# Design review: a nanobody against a TetR/AcrR family regulator

The target was a TetR/AcrR family transcriptional regulator from Actinomycetes. The site lay across several helices, where a hydrophobic patch was accompanied by many glutamates and arginines.

Target sequence: MTTSARYYRGESPEQRRAQRRAALLDAALDALTSGGWERVTVRGVCAKAKLNDRYFHENFRDRDELLLAVLDEVTAECTRVVVEALEGTSQDVRLRVRAVVEAGIAFLEEDPRRGRLLVESQATEVLRERRSATIRMLATIAADQTRELLGDQAPPAQDAELLGLTLVGGAFEVFTMWIRGDLPVTREHLASFLVALLLTNTDLAAALDRETQALGEVR

Starting nanobody (VHH) sequence: EVQLVESGGGLVQPGGSLRLSCAASGRRLILPGRAWYRQAPGKGRELVAGIIWFDETLYADSVKGRFTISRDNAKNTLYLQMNSLRPEDTAVYYCAAYPGGLSEYRFYNDAGIKYWGQGTLVTVSS

The two are predicted to dock like this:
């Protein structure tokens, strides 16, 4: 075998490994969404990627590490797209909320395998734990963004975290059901509902104050 | 505007250690990915270390085991602990911030929007 120092026009060895890693992730996403979790094998993924089996082990110890990496990369890309949609957007709450919702839905529409991954992440034990960790991480980010946006009018940190978990967890469940066909709403209806829901939560501090007063009056 | 300011560079003997800092100020990025790059005289800019999703860390092969990237979110500061320094580590070190986080692919392929500091010089010489 001729050792190839042939980089694609100045690519480093690290860049070439990253490109092989990306090819393995794409092949795994195909395999996962086509045949489900049980059908993803190391050999099958390498064959789809047109890579020797040794290139798998330069990147991953086993199949589970590969599947976790698939979820992580899709999540990272979704978050990047959403954040880039927010860059340069005015501080208008309505415009920012619309941008987040539209970017999220567009991300799922751009590659149907992404929606299938979301469904599979619910069914597969290894992915289910990572799905849960992802929801908690995104909820923390949402809570931080809420505090930054609302300043002194933001709910206390604990309530902002509860709100983030509720909204992100609910969105994950609703999107999963919608992609499965278990939720008979149009794309337009779903988008409008999520925008309205997010805009309503800006009143959370006042609503909690009213509920606390009501509870104190009963006692 | 996002502003990144590196500090902690200087002259050090081979085998020595330095700790670089990168303070971020100005407009706050949403979920910033963080990384260190370096550029030696007459060479292109190369990746050194990055913090990607879930606070996982990645390193260039040339620094693995000797350098440690970390961050302090409360101080909005990125660090690079450099141990066992070699003359080959002599370079201007730049920190970078990526809006929307950093993935392994973006780290190795330097793709997308990012912000740069002004750089801090590290010289490893007898």
């Amino acid at each position: 075998m001729t050792t190839s120092a042939r980089y694609y026009r100045g690519e480093s060895p690290e860049q070439r490994r990253a490109q092989r890693r990306a090819a393995l992730l794409d092949a795994a996403l195909d395999a996962l969404t086509s045949g489900g979790w049980e059908r993803v094998t190391v050999r099958g993924v390498c064959a789809k990627a047109k890579l020797n089996d040794r290139y798998f082990h330069e990147n991953f110890r086993d199949r589970d590490e590969l599947l976790l990496a698939v979820l992580d990369e899709v999540t990272a890309e979704c978050t990047r797209v959403v954040v880039e949609a927010l860059e340069g957007t005015s501080q208008d709450v309505r415009l920012r909320v619309r941008a987040v919702v539209e970017a999220g839905i567009a991300f799922l529409e751009e590659d149907p395998r992404r929606g299938r991954l979301l469904v599979e992440s619910q069914a597969t034990e290894v992915l289910r734990e990572r799905r849960s960790a992802t929801i908690r991480m995104l909820a923390t980010i949402a809570a931080d963004q809420t505090r930054e946006l609302l300043g002194d009018q933001a709910p206390p940190a604990q309530d902002a975290e509860l709100l983030g978990l509720t909204l992100v967890g609910g969105a994950f469940e609703v999107f999963t059901m919608w992609i499965r066909g278990d939720l008979p709403v149009t794309r337009e209806h779903l988008a409008s509902f999520l925008v309205a829901l997010l805009l309503t939560n800006t009143d959370l501090a006042a609503a909690l104050d009213r509920e606390t007063q009501a509870l104190g009056e009963v006692r | 505007e996002v502003q990144l300011v590196e500090s902690g560079g200087g002259l050090v003997q081979p085998g020595g250690s330095l700790r670089l800092s990168c303070a971020a100020s100005g407009r706050r990025l949403i979920l910033p990915g963080r990384a260190w790059y370096r550029q030696a005289p007459g060479k292109g800019r190369e990746l050194v270390a990055g913090i990607i999703w879930f606070d996982e860390t990645l390193y260039a092969d040339s620094v693995k085991g000797r350098f440690t990237i970390s961050r302090d979110n409360a101080k909005n500061t990125l660090y690079l602990q450099m141990n066992s320094l070699r003359p080959e580590d002599t370079a201007v070190y730049y920190c970078a911030a990526y809006p929307g986080g950093l993935s392994e692919y973006r780290f190795y392929n330097d793709a997308g929007i990012k912000y740069w500091g002004q750089g801090t010089l590290v010289t490893v010489s007898s």

All structures and binding effects described here were computed, and none was measured in a laboratory. Residues are numbered sequentially along each chain, without an antibody numbering scheme.

At the start, the binder's CDR1 lay against target V83, L86, E87, I141 and Q145, while CDR2 covered the surface around target T79 and M137. CDR3 reached target R80, E87 and the helix spanning E14 to A22. Each design was built on and compared with the reference, meaning the best design so far, initially the starting nanobody.

## 1. W53Y

In CDR2, W53 rested against target A76, T79 and M137 and was replaced by tyrosine. Owing to W53Y, the complex was predicted to weaken, and the mutation was dropped. No reliable pose emerged, so the new contacts were unknown. Tyrosine's smaller ring may have covered this patch less well than the indole.

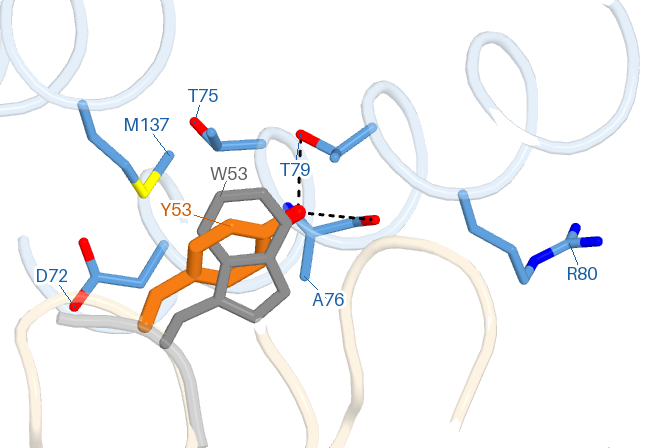
W53Y near target A76, T79 and M137, with the old side chain in gray, the new one in orange and target residues in blue. Only one of the repeated predictions is pictured each time, with dashes for its possible hydrogen bonds; the description keeps to bonds found in a majority of the models.

## 2. P99R

P99 in CDR3, which lay against target E87, became arginine. The prediction flagged P99R for a possible affinity loss, and proline stayed. Arginine could in principle pair with the glutamate, but the modelled pose was too uncertain to show that or explain the loss.

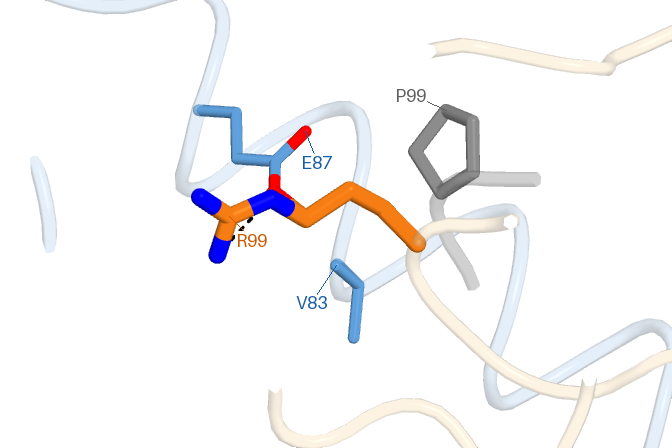
P99R beside target V83 and E87.

## 3. W53P

Proline replaced binder W53, the residue touching target A76, T79 and M137. From what the model said, W53P likely diminished binding greatly, and the reference was unchanged. The binder could not be placed with confidence. Proline removes the aromatic surface and restricts the backbone, and either effect could have harmed CDR2.

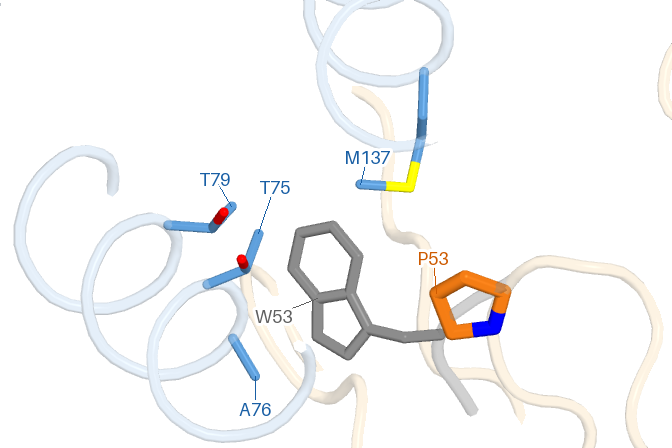
W53P with target T75, A76, T79 and M137.

## 4. E56R

E56 in CDR2 had no consistent contact with the target and was changed to arginine. For the E56R variant, binding was expected to be much stronger than the reference's, and it became the new reference.

Binder R56 sat near target R21, a like charge, which did not explain the gain. Elsewhere, binder W53 reached target L138, and binder E104 made a backbone hydrogen bond to target E73 despite their matching charges. The charge reversal may have suited the acidic surface around target D72 and E73, although R56 showed no salt bridge.

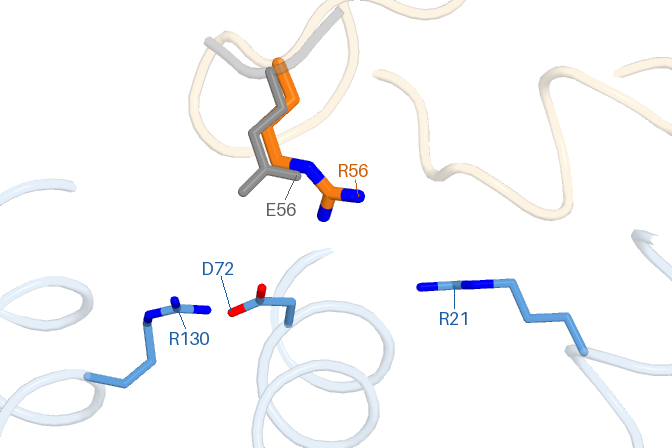
E56R among target R21, D72 and R130.

## 5. P99R

Binder P99, which had contacted target E87, was again changed to arginine, now with R56 present. With P99R, the complex was predicted to hold about as well as before, and the mutation was not kept.

Binder R99 formed a salt bridge with target E87, but binder R27 lost its own bridge to that residue and lay near the like-charged target R96. Binder I30 also left target L86. One arginine seemed to have displaced another for no net benefit.

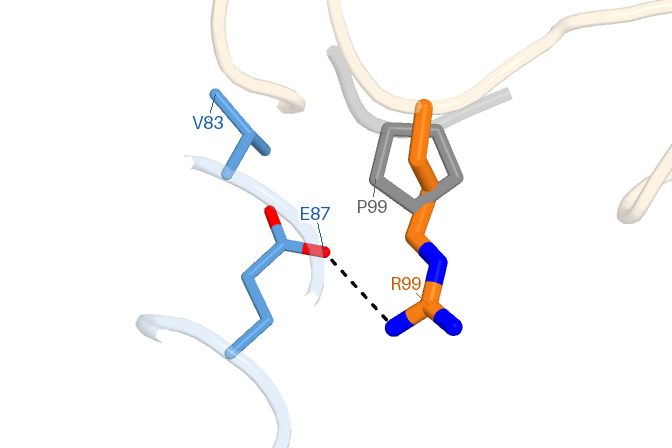
P99R with target V83 and E87.

## 6. N109Y

N109 in CDR3 only grazed target Q15, A18 and Q19 before its change to tyrosine. The computed flag on N109Y was a possible affinity gain, and it joined E56R in the reference.

Binder Y109 lay against target E11, Q15 and Q19, with hydrogen bonds to E11 and the Q15 backbone. Binder W53 gained hydrogen bonds to target T75 and the D72 backbone but left L138, and binder R27 and P99 lost contact with target E87. The larger side chain probably helped by reaching a helix surface that asparagine had scarcely used.

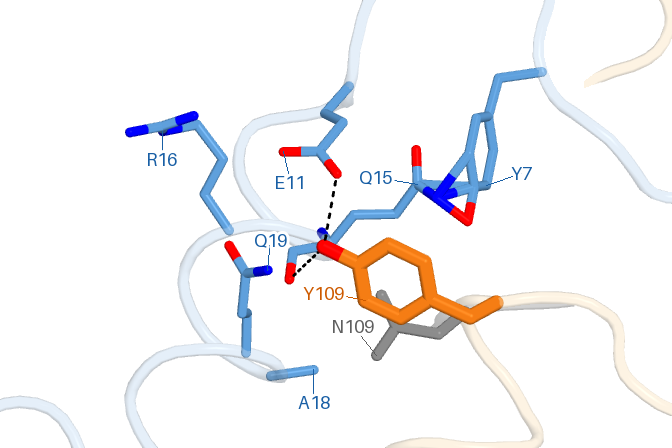
N109Y against target E11, Q15, A18 and Q19.

## 7. R106K

Lysine replaced R106 in CDR3, which formed a salt bridge with target E77 and leaned on both E77 and the like-charged R80. According to the model, R106K likely diminished binding, so arginine was retained.

Binder K106 kept the salt bridge and the R80 contact but lost the packing against target E77, and the binder shifted. Charge alone was apparently insufficient, perhaps because arginine's flat guanidinium group offered a better packing surface.

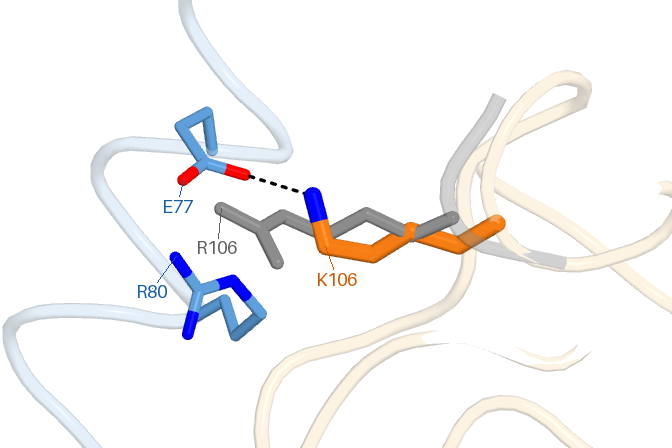
R106K beside target E77 and R80.

## 8. G101L

G101 in CDR3, in faint contact with target A76, T79 and R80, became leucine. For the G101L variant, expected binding was weaker than the reference's, and glycine stayed.

Binder L101 touched target T79, but binder W53 lost its hydrogen bond to target T75 and binder F54 left target T134. The added bulk may have crowded CDR2, or the loop may have needed glycine's flexibility.

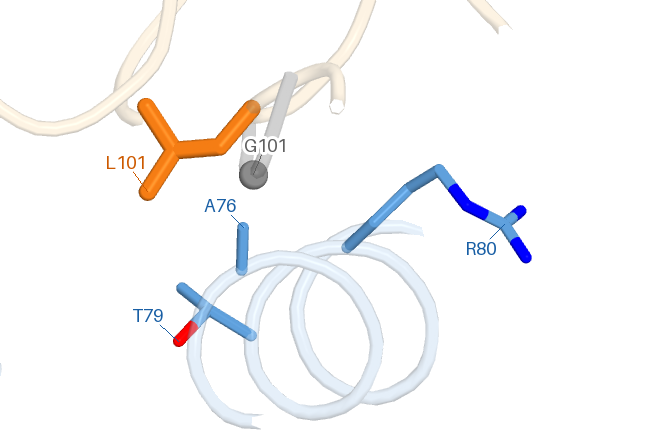
G101L next to target A76, T79 and R80.

## 9. W53N

Asparagine replaced binder W53, which by now covered target D72, T75, A76, T79 and M137 and hydrogen-bonded to T75 and the D72 backbone. Owing to W53N, the modelled complex weakened, and the design was set aside.

Binder N53 merely brushed target D72, E73 and A76. The pose moved, and binder L31 came off target I141. Together with the tyrosine and proline designs, this suggested that the patch needed tryptophan's broad ring system.

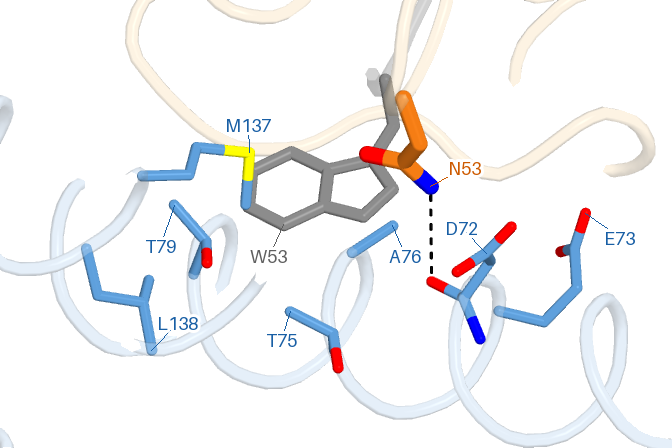
W53N with target D72, E73, T75, A76, T79 and M137.

## 10. D110I

D110 in CDR3, which had no lasting target contact, was changed to isoleucine. D110I was flagged for a possible large loss of predicted affinity and was not carried forward.

Binder I110 did not engage the target either, but binder W53 lost its contacts with target D72 and its hydrogen bond to T75. Direct contacts did not explain the loss. Aspartate may have supported the shape of CDR3 in a way that a branched hydrophobic residue could not.

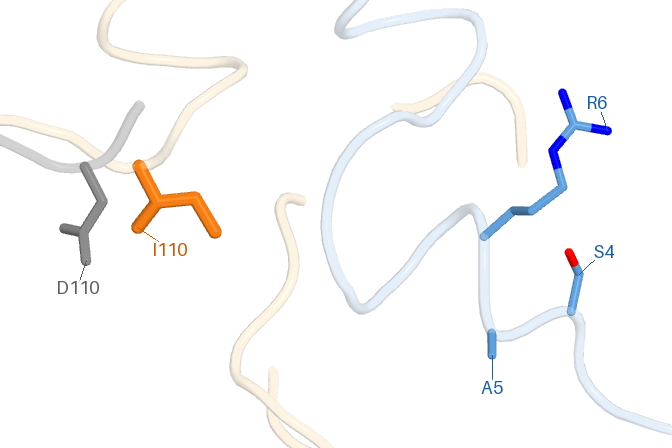
D110I shown with target S4, A5 and R6.

## 11. R28N

R28 in CDR1 made only glancing contact with target E148 and became asparagine. From what the model indicated, R28N likely reduced binding, and the reference stood.

Binder N28 skimmed target R96, Q145 and E148. CDR3 gained contacts with target R21, T79 and V83, while binder R106 lost its packing against target E77 and binder W53 its bond to target T75. These mixed changes gave no clear cause, though a loose attraction to target E148 may have been lost.

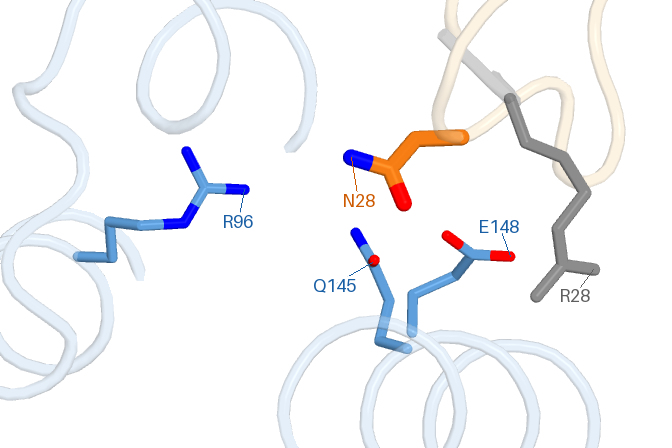
R28N near target R96, Q145 and E148, with the old binder laid onto the new pose.

## 12. E104Y

Tyrosine replaced E104 in CDR3, which touched target A18 and formed a salt bridge with target R21. For the E104Y variant, binding was expected to be stronger than the reference's, and the mutation was carried forward with E56R and N109Y.

Binder Y104 lay against target A18 and R21 and made a backbone hydrogen bond to target E73. Its neighbours S103 and Y105 also gained contacts with E73, although binder W53 lost its bond to the target D72 backbone. Ring packing and a better seated loop probably outweighed the lost salt bridge. Removing a negative charge near target E73 may also have helped.

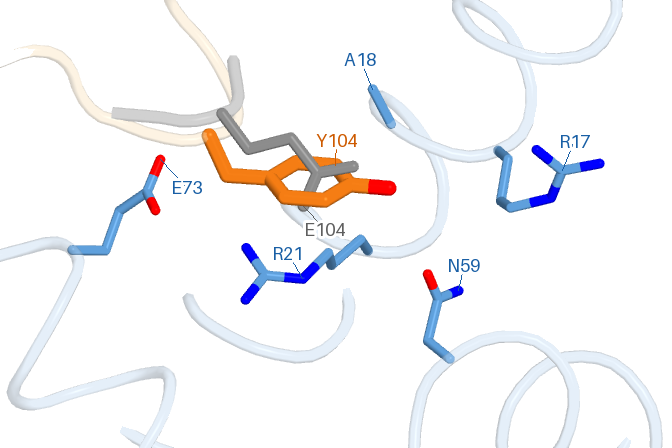
E104Y among target R17, A18, R21 and E73.

## 13. Y109F

Binder Y109 rested on target Q15 and Q19, hydrogen-bonding to Q19 and the Q15 backbone, and phenylalanine removed its hydroxyl. With Y109F, the complex stayed about as strong in the prediction, and the reference kept tyrosine.

Binder F109 contacted target Q15, A18 and Q19 without those hydrogen bonds. The ring therefore seemed to supply most of the benefit, though changes elsewhere, including a salt bridge from binder R106 to target E84, may have compensated.

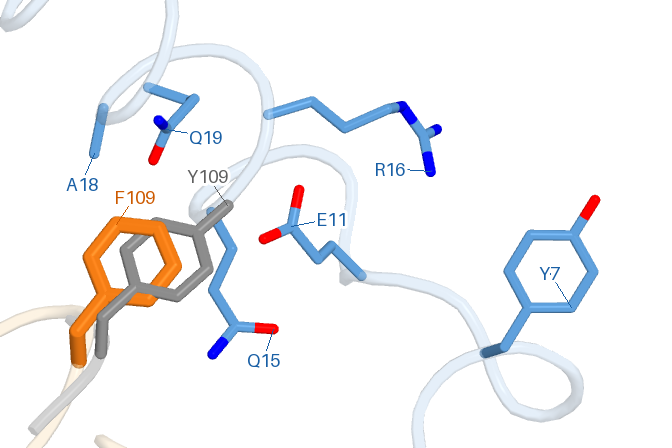
Y109F against target Q15, A18 and Q19.

## 14. Y104A

Binder Y104, which packed against target A18 and R21 and bonded through its backbone to target E73, was cut back to alanine. The model flagged Y104A for a possible large affinity loss, and tyrosine stayed.

Binder A104 held no stable target contact, and binder F54 traded target A133 and T134 for D72. Alanine is also uncharged, so the advantage of tyrosine over glutamate probably involved more than charge removal.

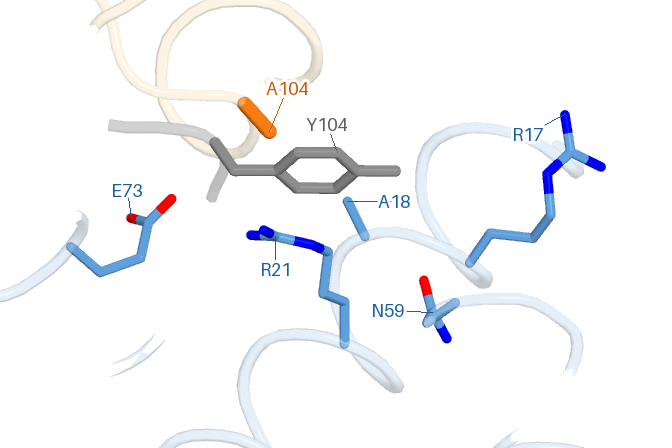
Y104A with target A18, R21 and E73.

## 15. Y104I

Isoleucine replaced binder Y104 at its contact with target A18, R21 and E73. Going by the model, Y104I likely diminished binding sharply, and it was not adopted.

Binder I104 still touched target R21 and kept the backbone bond to target E73, but no longer reached target A18. Binder S103 lost its packing against target E73 and its hydrogen bond to E77. Hydrophobicity alone appeared unable to replace tyrosine's reach and flat shape.

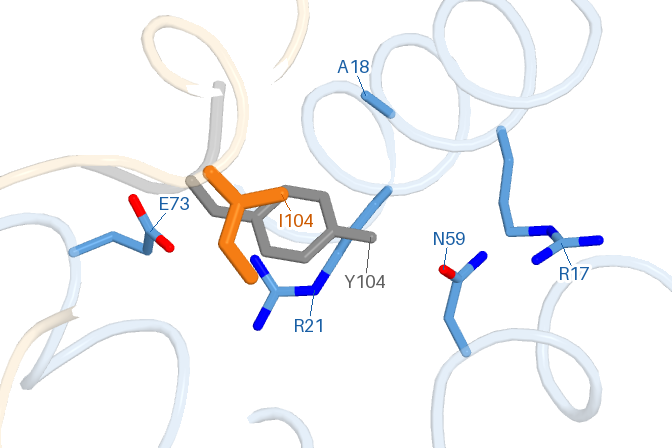
Y104I beside target A18, R21 and E73.

## Overall assessment

The best design was design 12, which carried E56R, N109Y and E104Y. It was predicted to bind far better than the start, with a confidently modelled interface.

Its sequence: EVQLVESGGGLVQPGGSLRLSCAASGRRLILPGRAWYRQAPGKGRELVAGIIWFDRTLYADSVKGRFTISRDNAKNTLYLQMNSLRPEDTAVYYCAAYPGGLSYYRFYYDAGIKYWGQGTLVTVSS

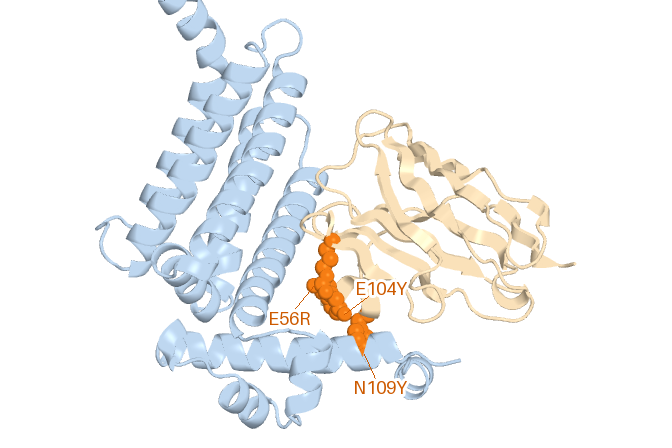
The whole final complex, with the target in pale blue, the binder in pale orange and side chains that differ from the start as orange spheres.

The predictions favored a binder carried by aromatic side chains. Tryptophan at 53 covered target A76, T79 and M137, tyrosine at 104 lay against target A18 and R21, and either tyrosine or phenylalanine at 109 suited target Q15 and Q19. Binder I30, L31, F54 and Y108 added packing but were never varied.

They also favored arginine over glutamate at binder position 56, over lysine at 106 and over asparagine at 28, along with glycine at 101 and aspartate at 110. Arginine at 99 brought no advantage. The changes to avoid, on these predictions, were shrinking the side chains at 53 or 104, adding bulk at 101, and treating a residue such as binder D110 as free to change because it lacked a steady contact with the target.